# A nanobody against a Hoeflea NTF2 family protein

The surface this nanobody covers is made of helices, strands and a short piece of loop, with hydrophobic and acidic side chains lying close together. It belongs to a nuclear transport factor 2 (NTF2) family protein from Hoeflea.

Target sequence: MLDRWYTALFDVNRVAIADLLADDAVITLEDLGVTQTKAEFIEALDEWEEAVENANLAWQLEAGTESDATRASVLVCYQFPDNETMIREVFGFHDSKIVSSVQTAVGDSCENF

Starting nanobody: QVQLVETGGGLVQAGGSLRLSCVASGGSESVASMGWFRQAPGKERDFVAGILKFANRMYYQDSVKGRFTISRDNAKNTVYLQMNSLKPEDTAVYYCKAVVFGRSSSESTYYVWGRGTLVTVSS

Predicted complex (target, then binder):
């Protein structure tokens, strides 16, 4: 699921993104206390598409955490032309769909990724 | 060590405009994101608008979409909030928040709040 999700996100594959998200999914940017519904997340993909055009991303399971069919904790590094940002993304899953994602900024470098 | 100073608040008539500024200074750390929050009398502090350094992503509370615009000057570590078509319901103390990366891998990301700037919108 995670590989399919980040592949779809990088490719801006709206059909795959919509298929992976539960209808009641909630995406949270924890640092600002912002929540997005599935519809709001999909609407924001226009801006994401422009941002990702000259970027790379990589991901790995966060060391020392457990993941299963209901939960995963992931470290994602976004590499843009003039900055890098490492994000912790904690997923909740139900019926092979994402029901929640909580994102927190954790670093400004991917060197130790 | 990062400190935030808000400016630009004041009294304005309904339908008017104000531009708030928030300057981050006093540290060498990178700022991951900045945002504006507001607290009306007797209410909790609520999110208004935010901007992420990466991905150039902006977020708005529904009640301010189309009226408020957040922007950032990365060279100056400054965030602006252009507030147009102001309503009496927008009256609040406006606070800036910054999300700041720690200086090393052993230091956690931390949050900083400004002191706030009062916006009063008269009917």
């Amino acid at each position: 699921m995670l590989d399919r999700w980040y592949t779809a996100l990088f490719d801006v594959n709206r059909v795959a993104i919509a298929d992976l998200l539960a209808d009641d999914a909630v995406i949270t940017l924890e640092d600002l206390g912002v929540t997005q519904t599935k519809a709001e997340f999909i609407e924001a993909l226009d801006e994401w598409e422009e941002a990702v055009e000259n970027a790379n991303l990589a991901w790995q399971l966060e060391a020392g955490t457990e993941s299963d069919a209901t939960r995963a904790s992931v470290l994602v590094c976004y590499q843009f032309p003039d900055n890098e940002t490492m994000i912790r993304e904690v997923f909740g899953f139900h019926d092979s769909k994402i029901v929640s994602s909580v994102q927190t900024a954790v670093g400004d470098s991917c060197e130790n990724f | 060590q990062v400190q935030l100073v808000e400016t630009g608040g004041g009294l304005v008539q309904a339908g008017g405009s104000l531009r708030l500024s928030c300057v981050a200074s006093g540290g060498s750390e990178s700022v991951a994101s900045m945002g504006w929050f507001r607290q009306a009398p007797g209410k909790e502090r609520d999110f208004v608008a935010g901007i992420l350094k990466f991905a150039n992503r902006m977020y708005y509370q529904d009640s301010v979409k189309g009226r408020f615009t957040i922007s950032r000057d990365n060279a100056k570590n400054t965030v602006y909030l252009q507030m147009n078509s102001l309503k009496p319901e927008d009256t609040a103390v406006y606070y800036c928040k910054a999300v700041v990366f720690g200086r090393s891998s052993s230091e956690s990301t931390y949050y900083v709040w400004g002191r706030g700037t009062l916006v009063t919108v008269s009917s």

All structures and outcomes here are computed, so each verdict reflects a predicted interface score and no measured affinity.

Each candidate applies script-chosen swaps to the reference, the best design up to that point. Numbering runs sequentially along each chain, without an antibody scheme. Residues belong to the binder unless marked as the target's, and the CDRs are the binder's variable loops.

## CDR3 and the target's far strand

Problem: What happens when CDR3 takes F101E and Y111D?

Solution: The candidate is a far poorer predicted binder. In the reference, F101 lies along target A105 to D108, and Y111 hydrogen-bonds to target D31. The candidate has no reliable pose. Both swaps replace a ring with a negative charge beside a target aspartate, so lost packing and repulsion are plausible causes.

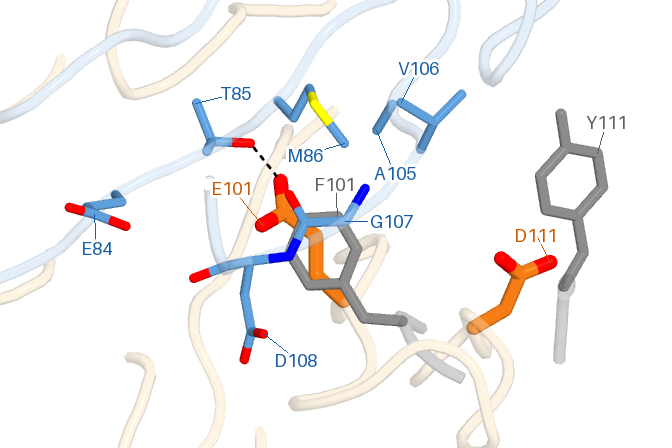
F101E and Y111D near target A105 to D108, with old side chains gray, new ones orange and target residues blue. In every panel, a dashed line is a polar contact in that particular model; the description keeps to bonds found in a majority of the models.

Problem: How does F54S in CDR2 fare together with F101E and Y111D?

Solution: This combination is far inferior by the score. F54 normally nestles against target Y78, F80, T85 and I87, a largely hydrophobic patch that serine should fill poorly. No dependable pose emerges, but the CDR3 pair does that alone, so the cost of serine stays unknown.

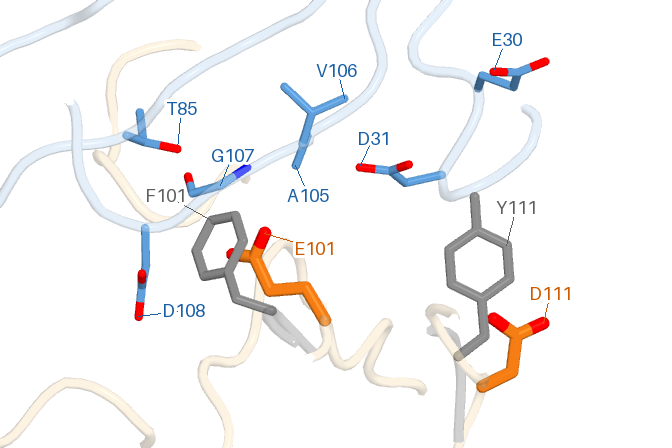
F101E and Y111D with target D31 and A105 to D108.

Problem: What follows from G35E in CDR1 with F101H in CDR3?

Solution: Predicted binding diminishes greatly, and the placement becomes uncertain. G35 only grazes target L32, so glutamate may force bulk and charge against a hydrophobic residue. Histidine keeps a ring at 101, though a smaller, more polar one. Either swap could be responsible.

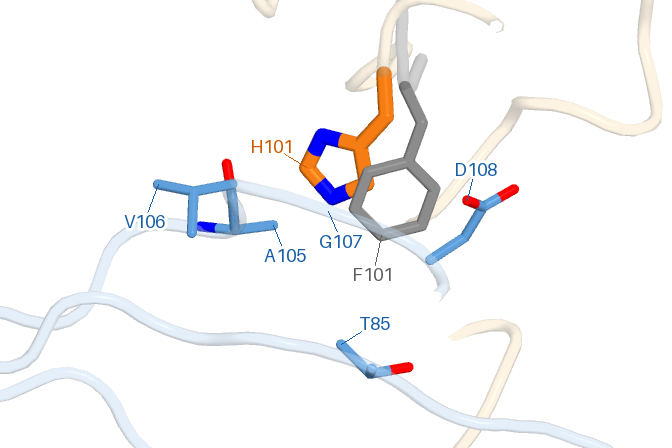
F101H, overlaid on the reference pose, with target A105 to D108.

Problem: What is the effect of S30D and A32W in CDR1, plus F101K?

Solution: The score falls steeply, with no trustworthy pose. S30 hydrogen-bonds to target D108, which aspartate would probably repel. Tryptophan may be too large where A32 just brushes target A105. Lysine could complement D108, but it gives up the flat packing face of F101.

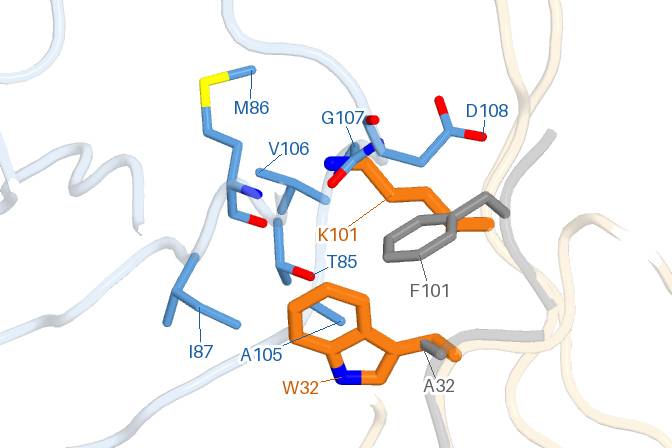
F101K and A32W, overlaid on the reference pose, near target T85 and A105 to D108.

## CDR2 and the target's helix and sheet

Problem: How does a candidate with A32L, R57M and V99T, one swap in each CDR, compare?

Solution: It is a far better predicted binder and becomes the reference. Binder L32 now rests on target A105, which alanine hardly reached. R57 had no stable partner, whereas M57 lies against target A44 and W48 in the helix. T99 keeps valine's contact with target D31.

Elsewhere, R103 gains a salt bridge to target D108, L52 meets target L32 and T109 meets target V106, while Y59 leaves target Q36 and F101 leaves target A105. Better hydrophobic coverage is a reasonable explanation, though no swap is isolated.

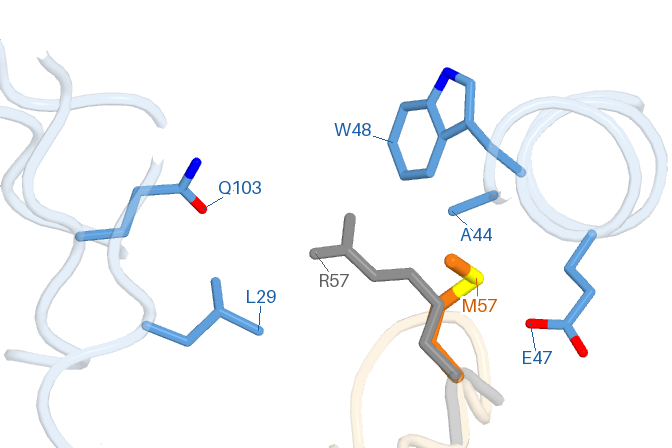
R57M beside target A44, E47 and W48.

Problem: What do K53R, F54V and N56G do to CDR2?

Solution: They are predicted to diminish binding sharply. R53 settles against target N83, which lysine only skimmed, but V54 holds just target F80, losing Y78 and T85. G56 faintly touches the target helix, and Y111 loses its hydrogen bond to target D31. Glycine may loosen the loop, although these contacts cannot single out a cause.

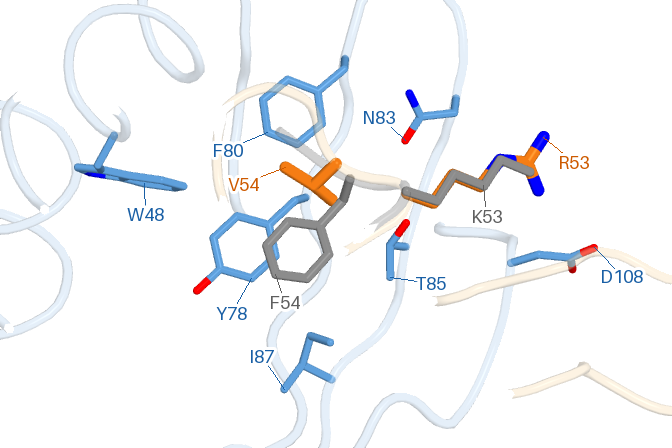
F54V and K53R with target Y78, F80, N83 and T85.

Problem: Where do G35K, Y59H and F101V, spread across the CDRs, leave the design?

Solution: It ends up far inferior by the score and cannot be placed reliably. Y59 covers target L29 and V34, while F101 covers target V106 to D108. Smaller replacements probably cover less of both patches, and lysine may crowd the gap between G35 and target L32.

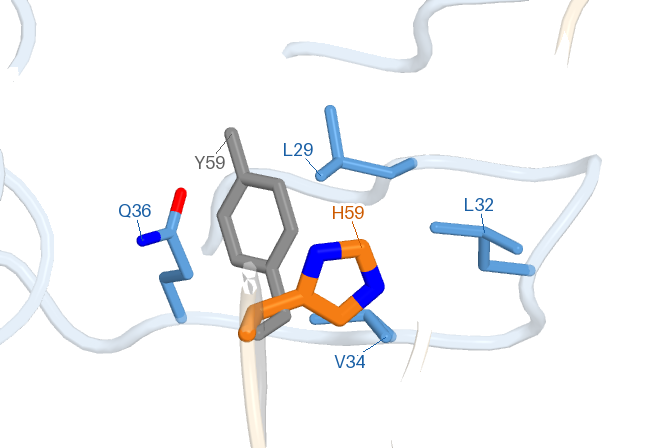
Y59H, overlaid on the reference pose, with target L29, L32, V34 and Q36.

Problem: What comes of G35F in CDR1 paired with Y59F in CDR2?

Solution: The result is a much poorer predicted binder with no settled pose. Y59F removes only a hydroxyl from the ring against target L29 and V34, whereas G35F adds a whole ring near target L32. Crowding at 35 seems the likelier cause and fits the glutamate and lysine candidates, but a role for the hydroxyl remains possible.

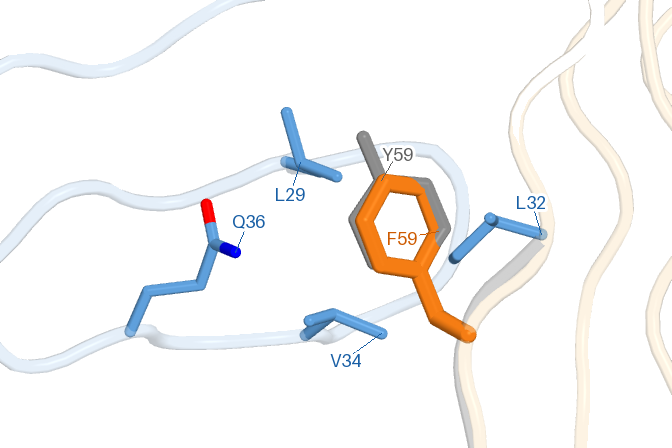
Y59F, overlaid on the reference pose, beside target L29, V34 and Q36.

Problem: How do the CDR2 swaps G50A and Y59V perform?

Solution: Predicted binding drops heavily, and no clear pose remains. Like G35, G50 sits at the edge of contact with target L32, where even a methyl group might intrude. Valine is hydrophobic but may be too short to replace tyrosine against target L29 and V34.

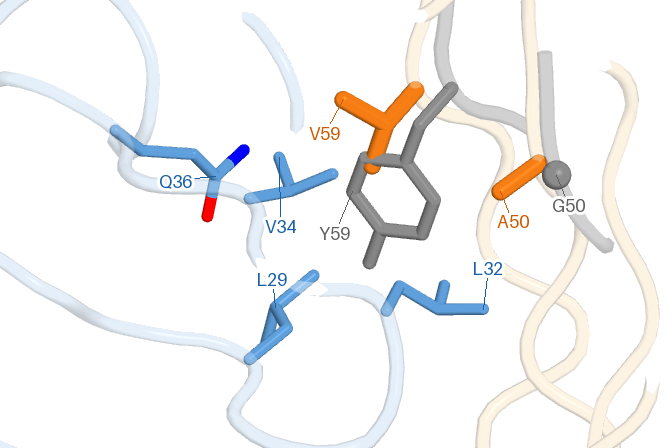
Y59V and G50A with target L29, L32 and V34.

Problem: What results from F54H and Y59R in CDR2, with T99Q in CDR3?

Solution: By the score, the candidate is greatly inferior, and its pose is unresolved. Histidine and arginine bring polarity to the hydrophobic patches around target F80 and V34, respectively. Glutamine lengthens a compact side chain that sits against target D31. Any of these could contribute.

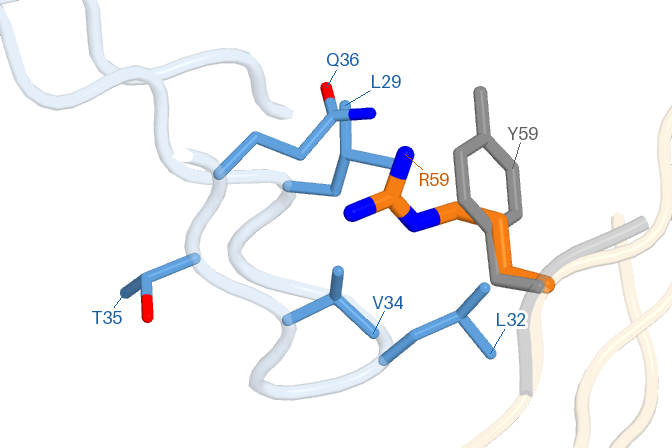
Y59R, overlaid on the reference pose, near target L29, V34 and Q36.

Problem: How does S30K in CDR1 combine with F54L in CDR2?

Solution: The pair makes a poorer predicted binder. K30 still touches target D108, but serine's hydrogen bond is gone and no salt bridge replaces it. L54 keeps target Y78 and F80, trading T85 for W48 and I87, while Y59 slips off target V34. Since leucine still packs, the lost hydrogen bond may matter, though the swaps are not separated.

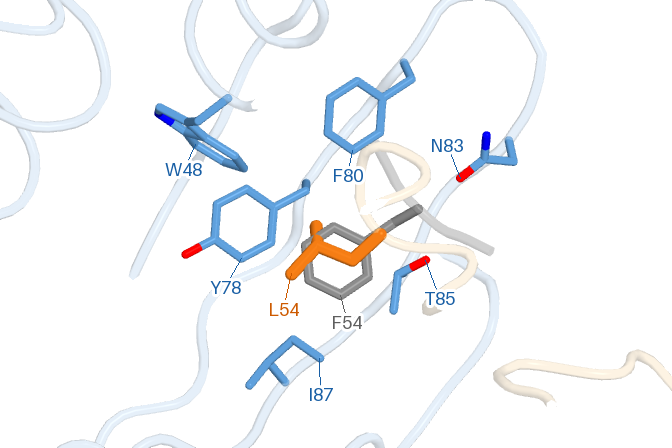
F54L among target W48, Y78, F80 and I87.

Problem: What about S30W in CDR1 with G50Q in CDR2?

Solution: These swaps are predicted to diminish binding severely, leaving no credible pose. Tryptophan removes the small hydroxyl that bonds to target D108, and glutamine adds bulk near target L32. Both changes suggest a poor fit, in line with the other candidates altered at 30 or 50.

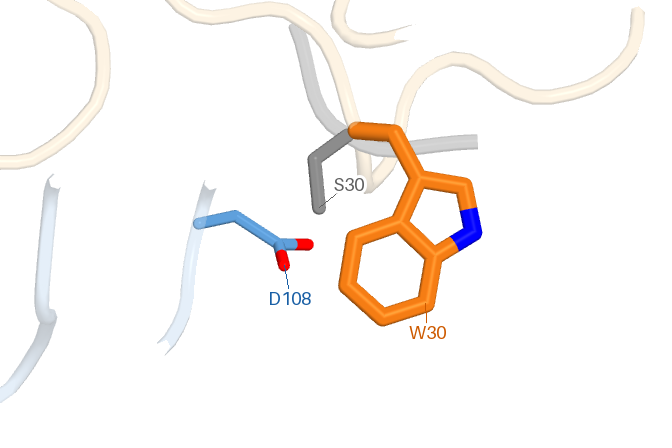
S30W, overlaid on the reference pose, beside target D108.

## The polar rim and neighboring patches

Problem: What is the outcome of M58T in CDR2 and T109V in CDR3?

Solution: They are predicted to boost binding, and this candidate becomes the reference. M58 scarcely met target E47, whereas T58 hydrogen-bonds to it through both backbone and side chain. V109 keeps threonine's contact with target V106, now pairing two nonpolar side chains. Y59 regains target Q36 as L52 leaves target L32. Each swap seems to suit its neighbor, so the credit cannot be divided.

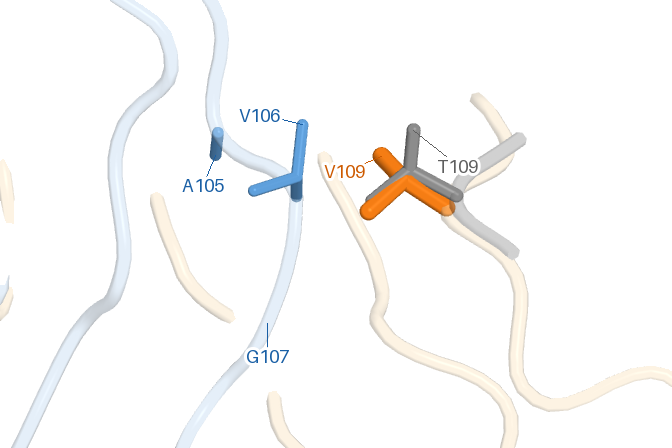
T109V beside target A105, V106 and G107.

Problem: How does the design respond to R103G and Y111M in CDR3?

Solution: It becomes a far poorer predicted binder. Glycine loses the salt bridge to target D108, and methionine loses both the hydrogen bond and the packing with target D31. A55 also leaves target W48. New contacts with target L32 and V106 apparently cannot make up for releasing both aspartates.

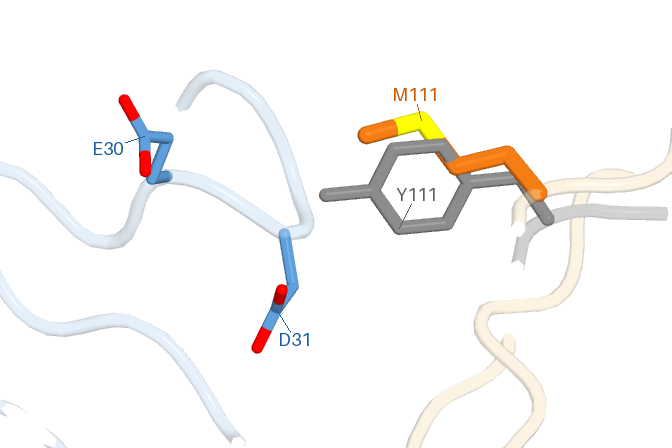
Y111M near target E30 and D31.

Problem: What happens with K53S in CDR2 and Y111K in CDR3?

Solution: This candidate is far inferior by the score. K111 does form a salt bridge with target D31 in place of tyrosine's hydrogen bond and packing, but S53 no longer reaches target N83. K97 also loses its bond to the backbone of target D31, while A55 and F101 leave target W48 and V106. A favorable charge pair seems unable to offset these scattered losses.

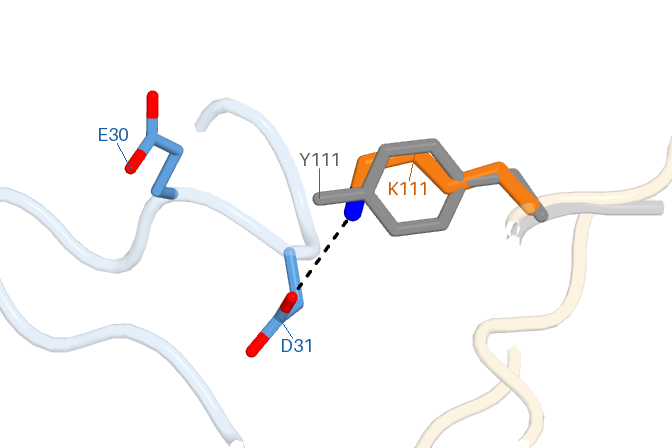
Y111K near target E30 and D31.

Problem: How do T99S and V109S in CDR3 turn out?

Solution: Predicted binding diminishes greatly. S99 still touches target D31, while S109 exchanges packing on target V106 for a hydrogen bond to the backbone of target A105. L52 and F54 even gain contacts with target L32 and W48. Losing the branched side chains may matter, but the contacts do not explain so large a fall.

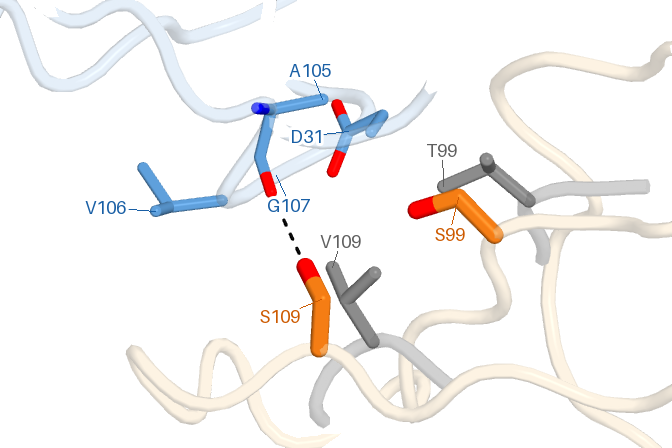
V109S and T99S with target D31, A105 and V106.

Problem: What do K53R and F54V do in the present reference, with N56 retained?

Solution: The candidate is superior by the score and takes over as the reference. R53 keeps lysine's contact with target N83 and adds hydrogen bonds to target T85 and the backbone of target E84. V54 holds target Y78, F80 and T85 and adds I87, while L52 returns to target L32.

The smaller valine may let the loop seat more closely. The contrast with the earlier candidate carrying this pair casts suspicion on N56G, but M58T and T109V have also arrived since then.

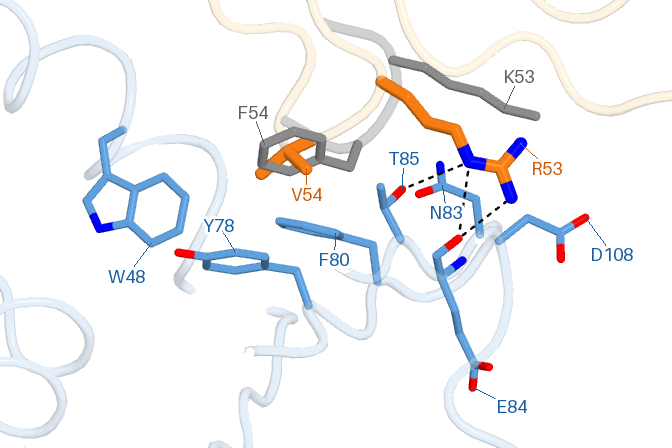
F54V and K53R with target Y78, F80, N83, E84 and T85.

Problem: What is the effect of A55G in CDR2 with E107R in CDR3?

Solution: The score is essentially unchanged, and the reference stays. A55 rests on target W48 and F80, whereas glycine only brushes target A51 and F80. V54 picks up target W48, perhaps compensating, while framework residue F37 loses target L32. Neither glutamate nor arginine at 107 makes a lasting contact, which may explain why the charge reversal is tolerated.

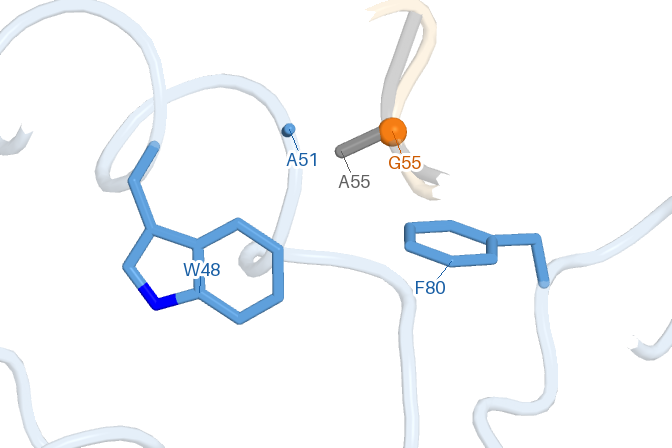
A55G beside target W48, A51 and F80.

## The whole interface

The best design carries A32L, K53R, F54V, R57M, M58T, V99T and T109V. It is a far better predicted binder than the start, with a confidently modelled interface.

Final sequence: QVQLVETGGGLVQAGGSLRLSCVASGGSESVLSMGWFRQAPGKERDFVAGILRVANMTYYQDSVKGRFTISRDNAKNTVYLQMNSLKPEDTAVYYCKATVFGRSSSESVYYVWGRGTLVTVSS

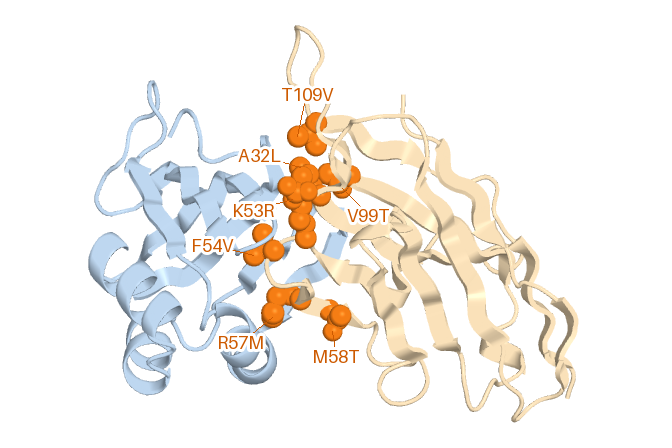
The final complex, with the target pale blue, the binder pale orange and side chains that differ from the start as orange spheres.

The predictions favor hydrophobic side chains over the target's nonpolar patches: V54 against target Y78, F80 and I87, M57 against target A44 and W48, and Y59 against target L29 and V34. Binder L32, F101 and V109 cover the stretch from target A105 to D108, while F37, F47 and L52 surround target L32.

Around these patches, the predictions favor well-placed hydrogen-bond donors. S30 and R103 hold target D108, and K97 and Y111 hold target D31, with compact T99 alongside. T58 binds target E47, and R53 reaches target T85 and the backbone of E84.

The poorer candidates suggest avoiding side chains at glycines 35 and 50, acids facing the target's aspartates, serine at 99 and 109, and loss of the rings at 59, 101 and 111. Because swaps come in groups, these are inferences about individual positions, and real binding remains untested.